The starting design was a nanobody modelled against the small peptidoglycan-associated lipoprotein of Peribacillus. All structures and binding effects described here were computed, and would need experiments to confirm them.

Target sequence: MKQKTFLYSILAFFSLMLTSCSSLHLDEASILDKYKNKLIFFSNESNYMNEIEYYDALLELDDEYPSDIPDLKTLTAADNNHDFESFHIKKTPAIYITSEKGVIGQISGSSVSKRDIKKTITKALESKH

Starting nanobody: QVQLQESGGGLVQPGGSLRLSCAASGRFGGLSSFSWFRQAPGKEREFVAVAIGLGGRTFYADSVQGRFTVSRDDAKNTVYLQMNSLKPEDTAVYYCAIARYSLTPDDYDYWGQGTQVTVSS

Residues were numbered sequentially along each chain, not by an antibody scheme. The nanobody sat across a helical stretch of the target, from Tyr48 to Asp62, and the loops beside it. Its framework Phe47 and CDR2 Val50 rested against target Tyr48. Also in CDR2, Ile52 met target Tyr55, Phe59 lay against both tyrosines, Leu54 nestled among target Leu58, Leu59 and Leu72, and Arg57 hydrogen-bonded to the target loop at Ser43 and Glu45 while pairing with Glu51.

CDR1 contributed Leu31, against target Leu59 and Asp62. In CDR3, Ser102 and the backbone of Leu103 hydrogen-bonded to target Asp56, and Pro105 touched target Met49. This design was the first reference, meaning the best design so far, from which each variant was made.

Versus the reference, the T104K variant was predicted to be the stronger binder. Thr104, in CDR3, had only grazed target Ile52 and Asp56. Lysine lay along that isoleucine and formed salt bridges with target Glu53 and Asp56. A longer side chain with a polar tip probably helped by reaching an acidic patch that threonine had left largely unused. T104K was carried forward as the new reference.

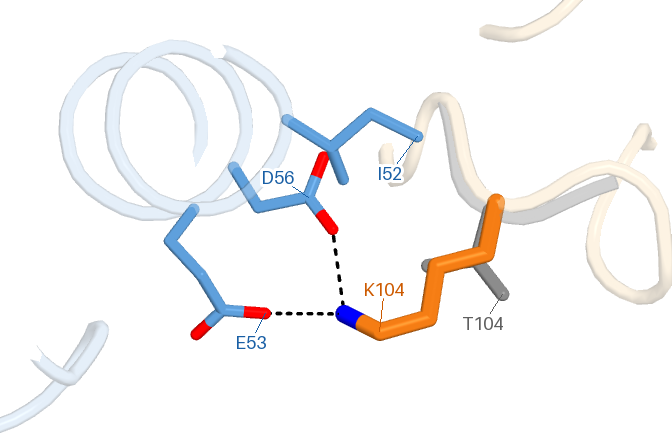
T104K beside target Ile52, Glu53 and Asp56, with the old side chain in gray, the new one in orange and target residues in blue. Each close-up shows one of several predicted models, with close polar atoms joined by dashes; the text goes by what most predictions agree on, which may be fewer bonds.

The takeaway for R57H was that modelled binding deteriorated. In CDR2, Arg57 had hydrogen-bonded to the backbone of target Ser43 and Glu45. Histidine kept a hydrogen bond to Ser43 and touched Glu45 and Thr74, but the backbone bonds were gone. The shorter ring apparently could not replace arginine's reach and array of donors, and a new bond from binder Tyr108 to target Tyr48 did not compensate.

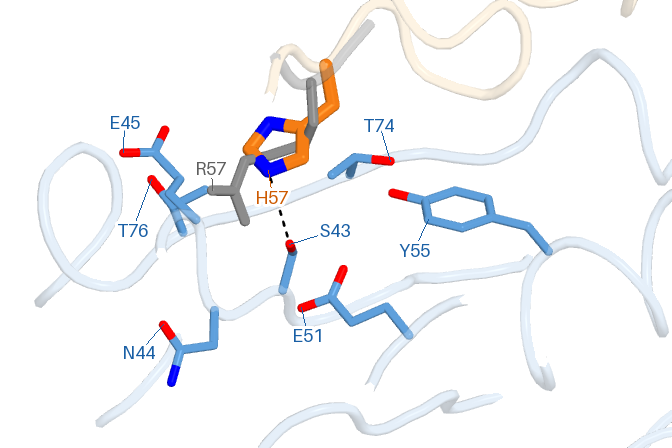
R57H with target Ser43, Glu45, Glu51 and Thr74.

In the prediction, the S102K variant underperformed the reference by a wide margin. Ser102 in CDR3 had hydrogen-bonded to target Asp56, and with lysine there the nanobody could not be placed reliably. Although a positive charge might seem suited to an aspartate, this site probably required a short side chain.

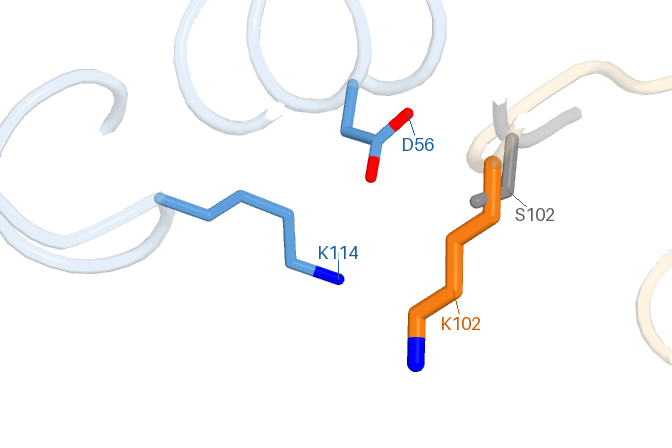
S102K with target Asp56 and Lys114.

Predicted affinity after L54F was reduced. Leu54 in CDR2 had fitted among target Leu58, Leu59, Ile69 and Leu72. Phenylalanine kept the leucines and reached Phe41 and Tyr55, but gave up Ile69. Elsewhere, binder Leu31 left target Leu59, while CDR3 picked up contacts with Leu59 and Asp63. The larger ring may have shifted the nanobody into a poorer fit despite the added contacts.

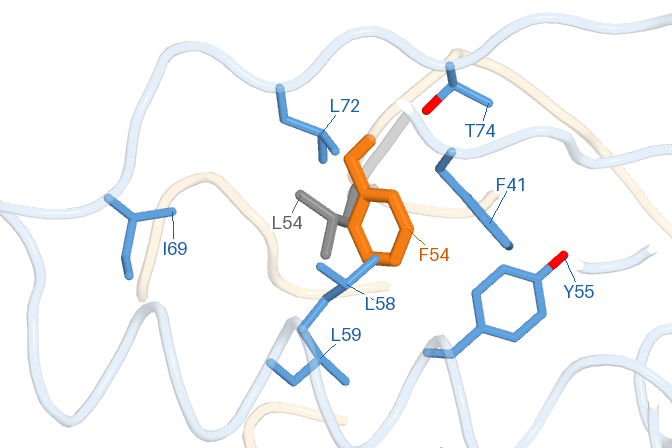
L54F among target Phe41, Tyr55, Leu58, Leu59, Ile69 and Leu72.

Against the reference, R100E was computed to be the stronger binder. Arginine and glutamate at this CDR3 position each only brushed target Leu59, so direct contacts did not explain the gain. An effect on loop shape or longer-range electrostatics was possible, but untested. The mutation was kept, and the reference became T104K+R100E.

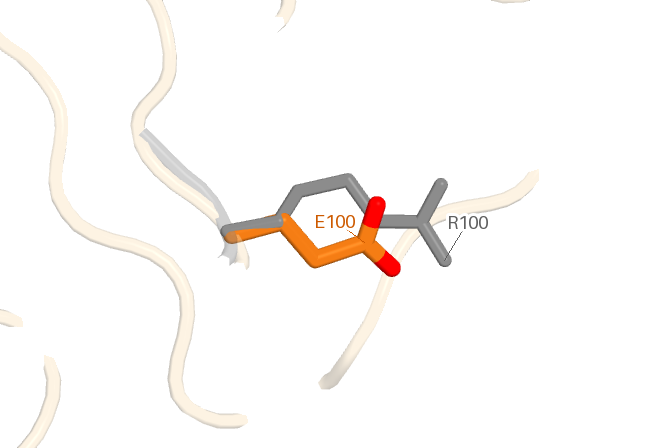
R100E, with no target residue near enough to be drawn.

For K104R, the takeaway was that predicted binding held about steady. Arginine preserved lysine's salt bridges to target Glu53 and Asp56 and leaned on target Ile52. Either long, positive side chain seemed to serve this acidic patch, and the reference kept Lys104.

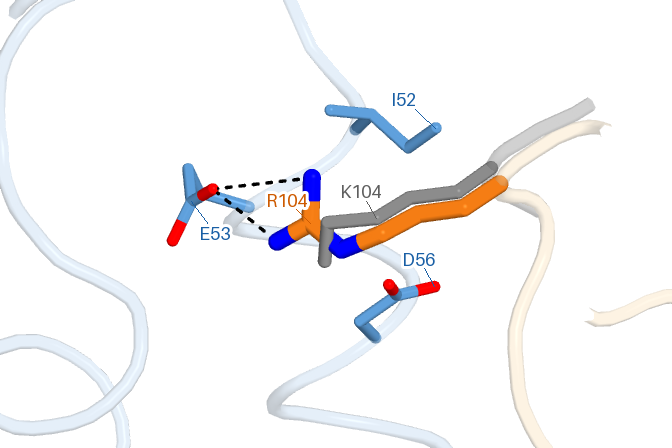
K104R with target Ile52, Glu53 and Asp56.

The K104G variant's modelled binding fell short of the reference. Without a side chain, the position lost its salt bridges to target Glu53 and Asp56 and hardly met the target. Binder Leu31 and Leu54 also lost touch with target Pro70 and Ile69, respectively. This supported the value of reaching the acidic patch, though glycine may also have loosened CDR3.

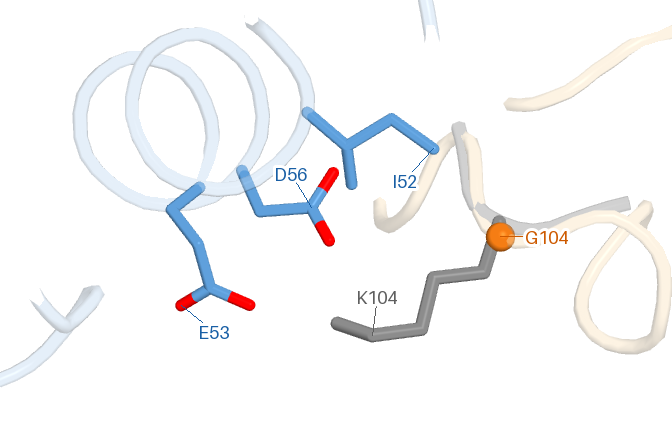
K104G with target Ile52, Glu53 and Asp56.

Expected affinity after L103R was sharply reduced. Leu103 in CDR3 had rested its side chain on target Tyr55 while its backbone hydrogen-bonded to target Tyr48 and Asp56. The arginine variant gave no trustworthy bound structure. A long, charged group was probably hard to accommodate where leucine had covered an aromatic surface.

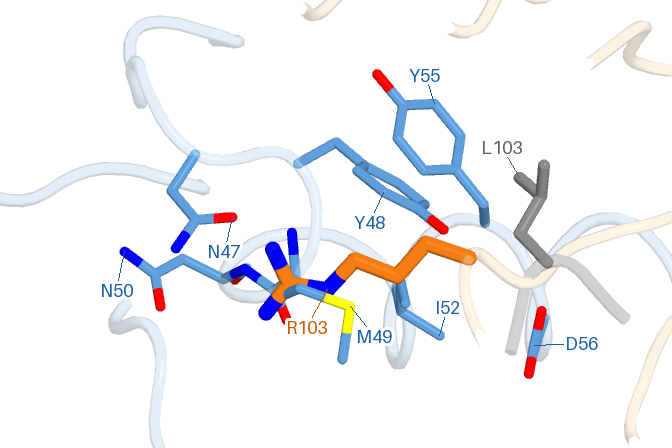
L103R laid onto the reference pose, with target Tyr48, Ile52, Tyr55 and Asp56.

Versus the reference, I52W was predicted to be a far weaker binder. The nanobody's own Ile52, in CDR2, had sat against target Tyr55, and with tryptophan no dependable binding arrangement emerged. The bulky indole probably did not fit beside a tyrosine already flanked by binder Phe59 and Leu103.

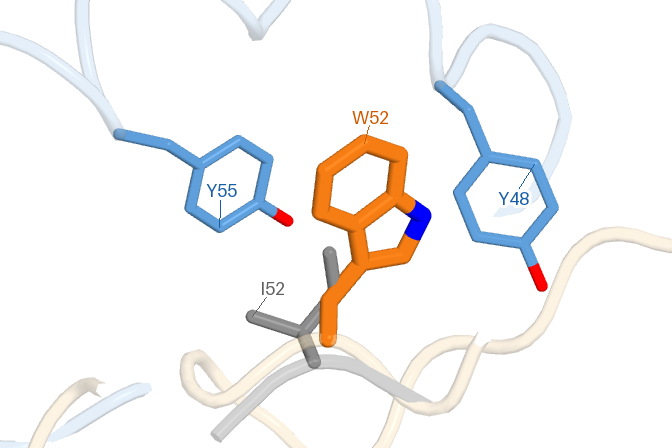
The binder mutation I52W with target Tyr48 and Tyr55.

The result for I52P was that computed binding deteriorated severely. In place of the isoleucine contact with target Tyr55, there was no convincing complex to inspect. Bulk was an unlikely cause here. Proline restricts the backbone and removes an amide hydrogen, so it may have distorted CDR2 as well as matching the tyrosine poorly.

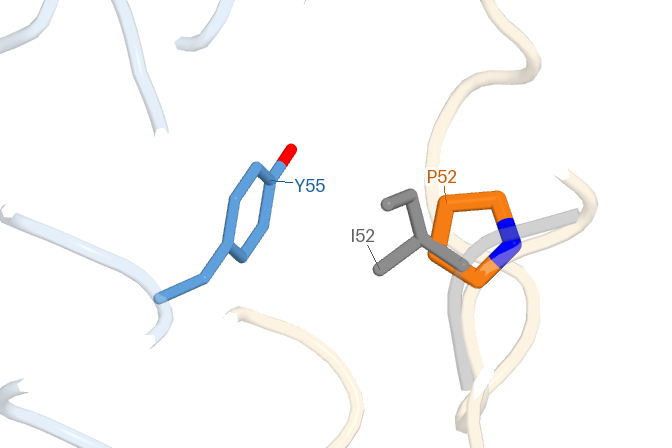
The binder mutation I52P laid onto the reference pose, with target Tyr55.

The G55P variant was predicted to underperform the reference badly. Gly55 in CDR2 had only skimmed target Thr74. Proline pressed against target Phe41, Tyr55 and Thr74 and gained a backbone hydrogen bond to Thr74. However, binder Leu31 lost target Leu59 and Pro70, and binder Arg57 lost its bond to the backbone of target Glu45. Filling this space seemed to pull established contacts out of place.

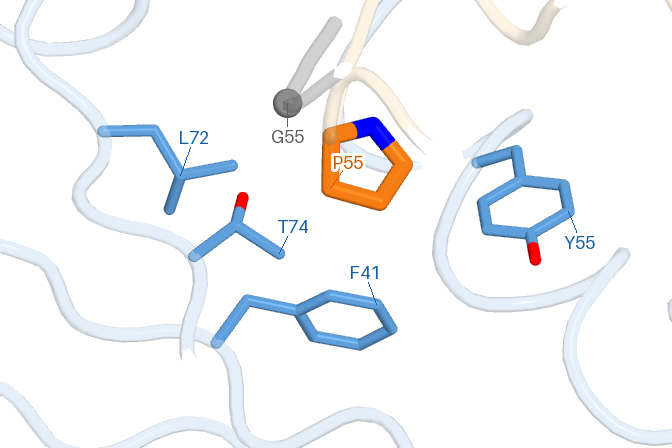
G55P with target Phe41, Tyr55, Leu72 and Thr74.

Modelled affinity after Y101Q was essentially unchanged. Tyr101 in CDR3 had made only glancing contact with target Asp56 and Leu59, and glutamine did the same. The aromatic ring appeared to contribute little to the interface, but with no clear gain the mutation was not kept.

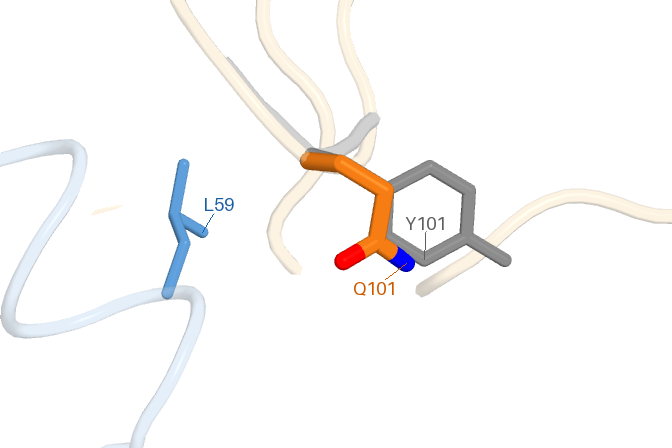
Y101Q with target Leu59.

Compared with the reference, S102R was expected to be a much weaker binder. It removed the serine that hydrogen-bonded to target Asp56, and the nanobody's placement became uncertain. Together with S102K, this suggested that charge could not make up for excess length where a small hydroxyl had fitted.

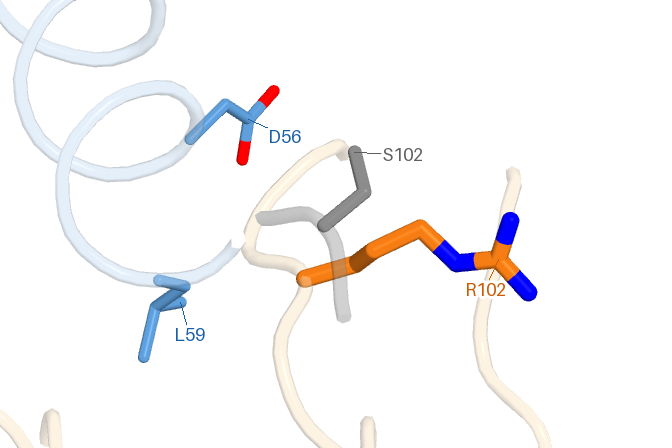
S102R with target Asp56 and Leu59.

The takeaway for K104Y was that computed binding stayed roughly level. Lysine's salt bridges to target Glu53 and Asp56 disappeared, but tyrosine hydrogen-bonded to Glu53 and spread against target Met49, Ile52 and Glu53. A positive charge therefore seemed optional here: what lysine, arginine and tyrosine shared was enough length to make a polar contact with Glu53. Lys104 stayed in the reference.

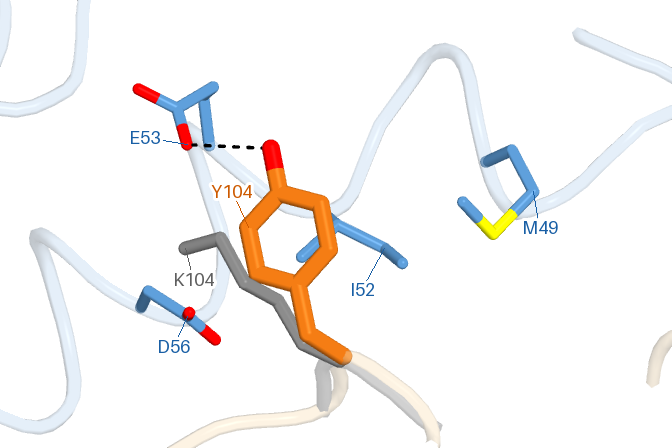
K104Y with target Met49, Ile52, Glu53 and Asp56.

The G55V variant's predicted binding trailed the reference. Valine met target Phe41, Tyr55 and Thr74, where glycine had made almost no contact, and some neighboring packing was added. In exchange, binder Leu31, Leu54 and Phe59 parted from target Leu59, Ile69 and Glu51, respectively. As with proline, the added side chain appeared to disturb the wider fit, though the cost was smaller.

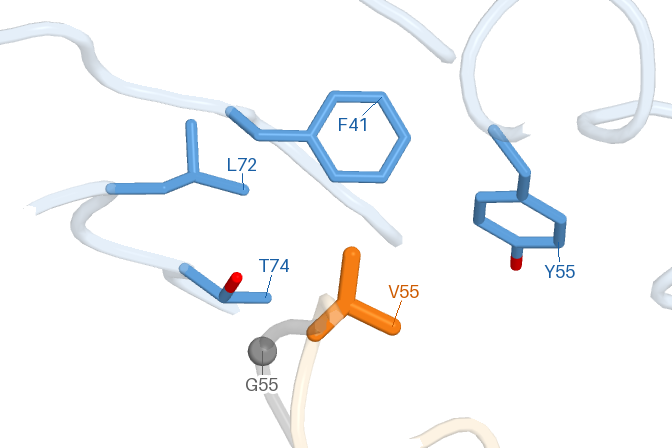
G55V with target Phe41, Tyr55, Leu72 and Thr74.

Computed affinity after I52Y was greatly reduced. Tyrosine might in principle have stacked on target Tyr55, where binder Ile52 had rested, but no reliable complex was obtained. Taken with tryptophan and proline, this pointed to a position that needed a compact hydrophobic side chain on an undistorted backbone.

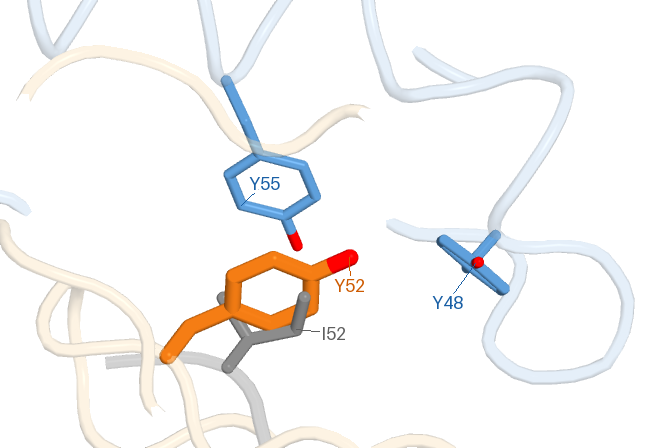
The binder mutation I52Y with target Tyr48 and Tyr55.

Versus the reference, G55L was modelled as a far weaker binder. Leucine reached target Phe41 and Tyr55, which glycine had not. Binder Leu54 lost target Ile69, and binder Arg57 lost its packing and backbone hydrogen bond at target Ser43, although it gained a salt bridge with Glu45. Every replacement tried for Gly55 had displaced other contacts, suggesting that CDR2 depended on glycine's small size or backbone freedom.

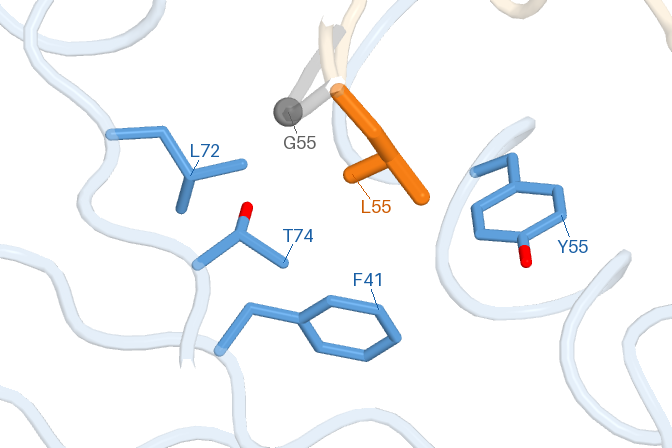
G55L with target Phe41, Tyr55, Leu72 and Thr74.

For Y108T, the upshot was that predicted binding deteriorated steeply. Tyr108 in CDR3 had only just reached target Tyr48, yet the threonine variant had no well-defined position on the target. So slight a contact did not explain the loss. The aromatic ring may instead have supported the fold of CDR3.

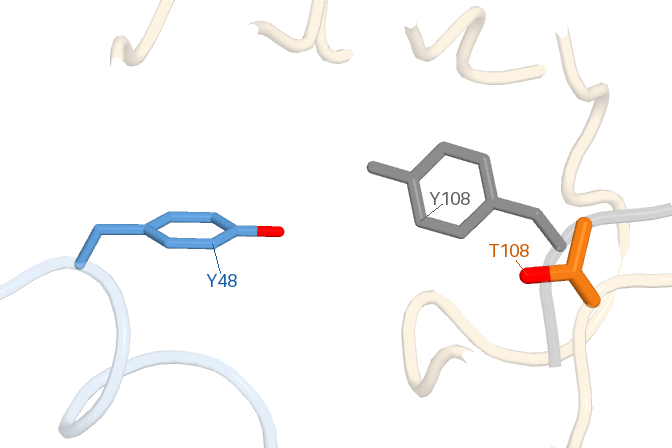
Y108T with target Tyr48.

The best design overall was T104K+R100E, which had a confidently modelled interface and was predicted to bind far better than the starting nanobody.

Final sequence: QVQLQESGGGLVQPGGSLRLSCAASGRFGGLSSFSWFRQAPGKEREFVAVAIGLGGRTFYADSVQGRFTVSRDDAKNTVYLQMNSLKPEDTAVYYCAIAEYSLKPDDYDYWGQGTQVTVSS

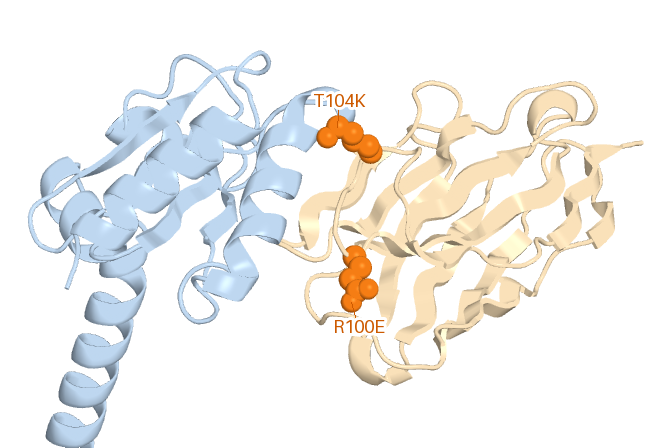
The whole final complex, with the target in pale blue, the nanobody in pale orange and its mutated side chains, Glu100 and Lys104, as orange spheres.

The predictions favored a binder that closely covered the target's tyrosines and the neighboring hydrophobic patch. Binder Phe47, Val50 and Phe59 covered target Tyr48, binder Ile52, Phe59 and Leu103 covered target Tyr55, and binder Leu31 and Leu54 met the patch around target Leu58, Leu59 and Leu72. Where this was tested, at binder positions 52, 54 and 103, the original medium-sized aliphatic side chains did best.

Around that core, the predictions favored polar side chains of suitable length: arginine at binder position 57 for the backbone of the target's Ser43 loop, a small serine at 102 for target Asp56, and lysine, arginine or tyrosine at 104 to reach target Glu53. They also preferred binder Glu100, Gly55 and Tyr108, although these scarcely met the target, while position 101 accepted glutamine as readily as tyrosine.

The changes to avoid in the binder, by these predictions, were aromatic rings or proline at 52, phenylalanine at 54, added bulk at 55, histidine at 57, long positive side chains at 102 or 103, and small residues at 104 or 108. New contacts near target Phe41 did not pay when they came at the expense of the existing fit.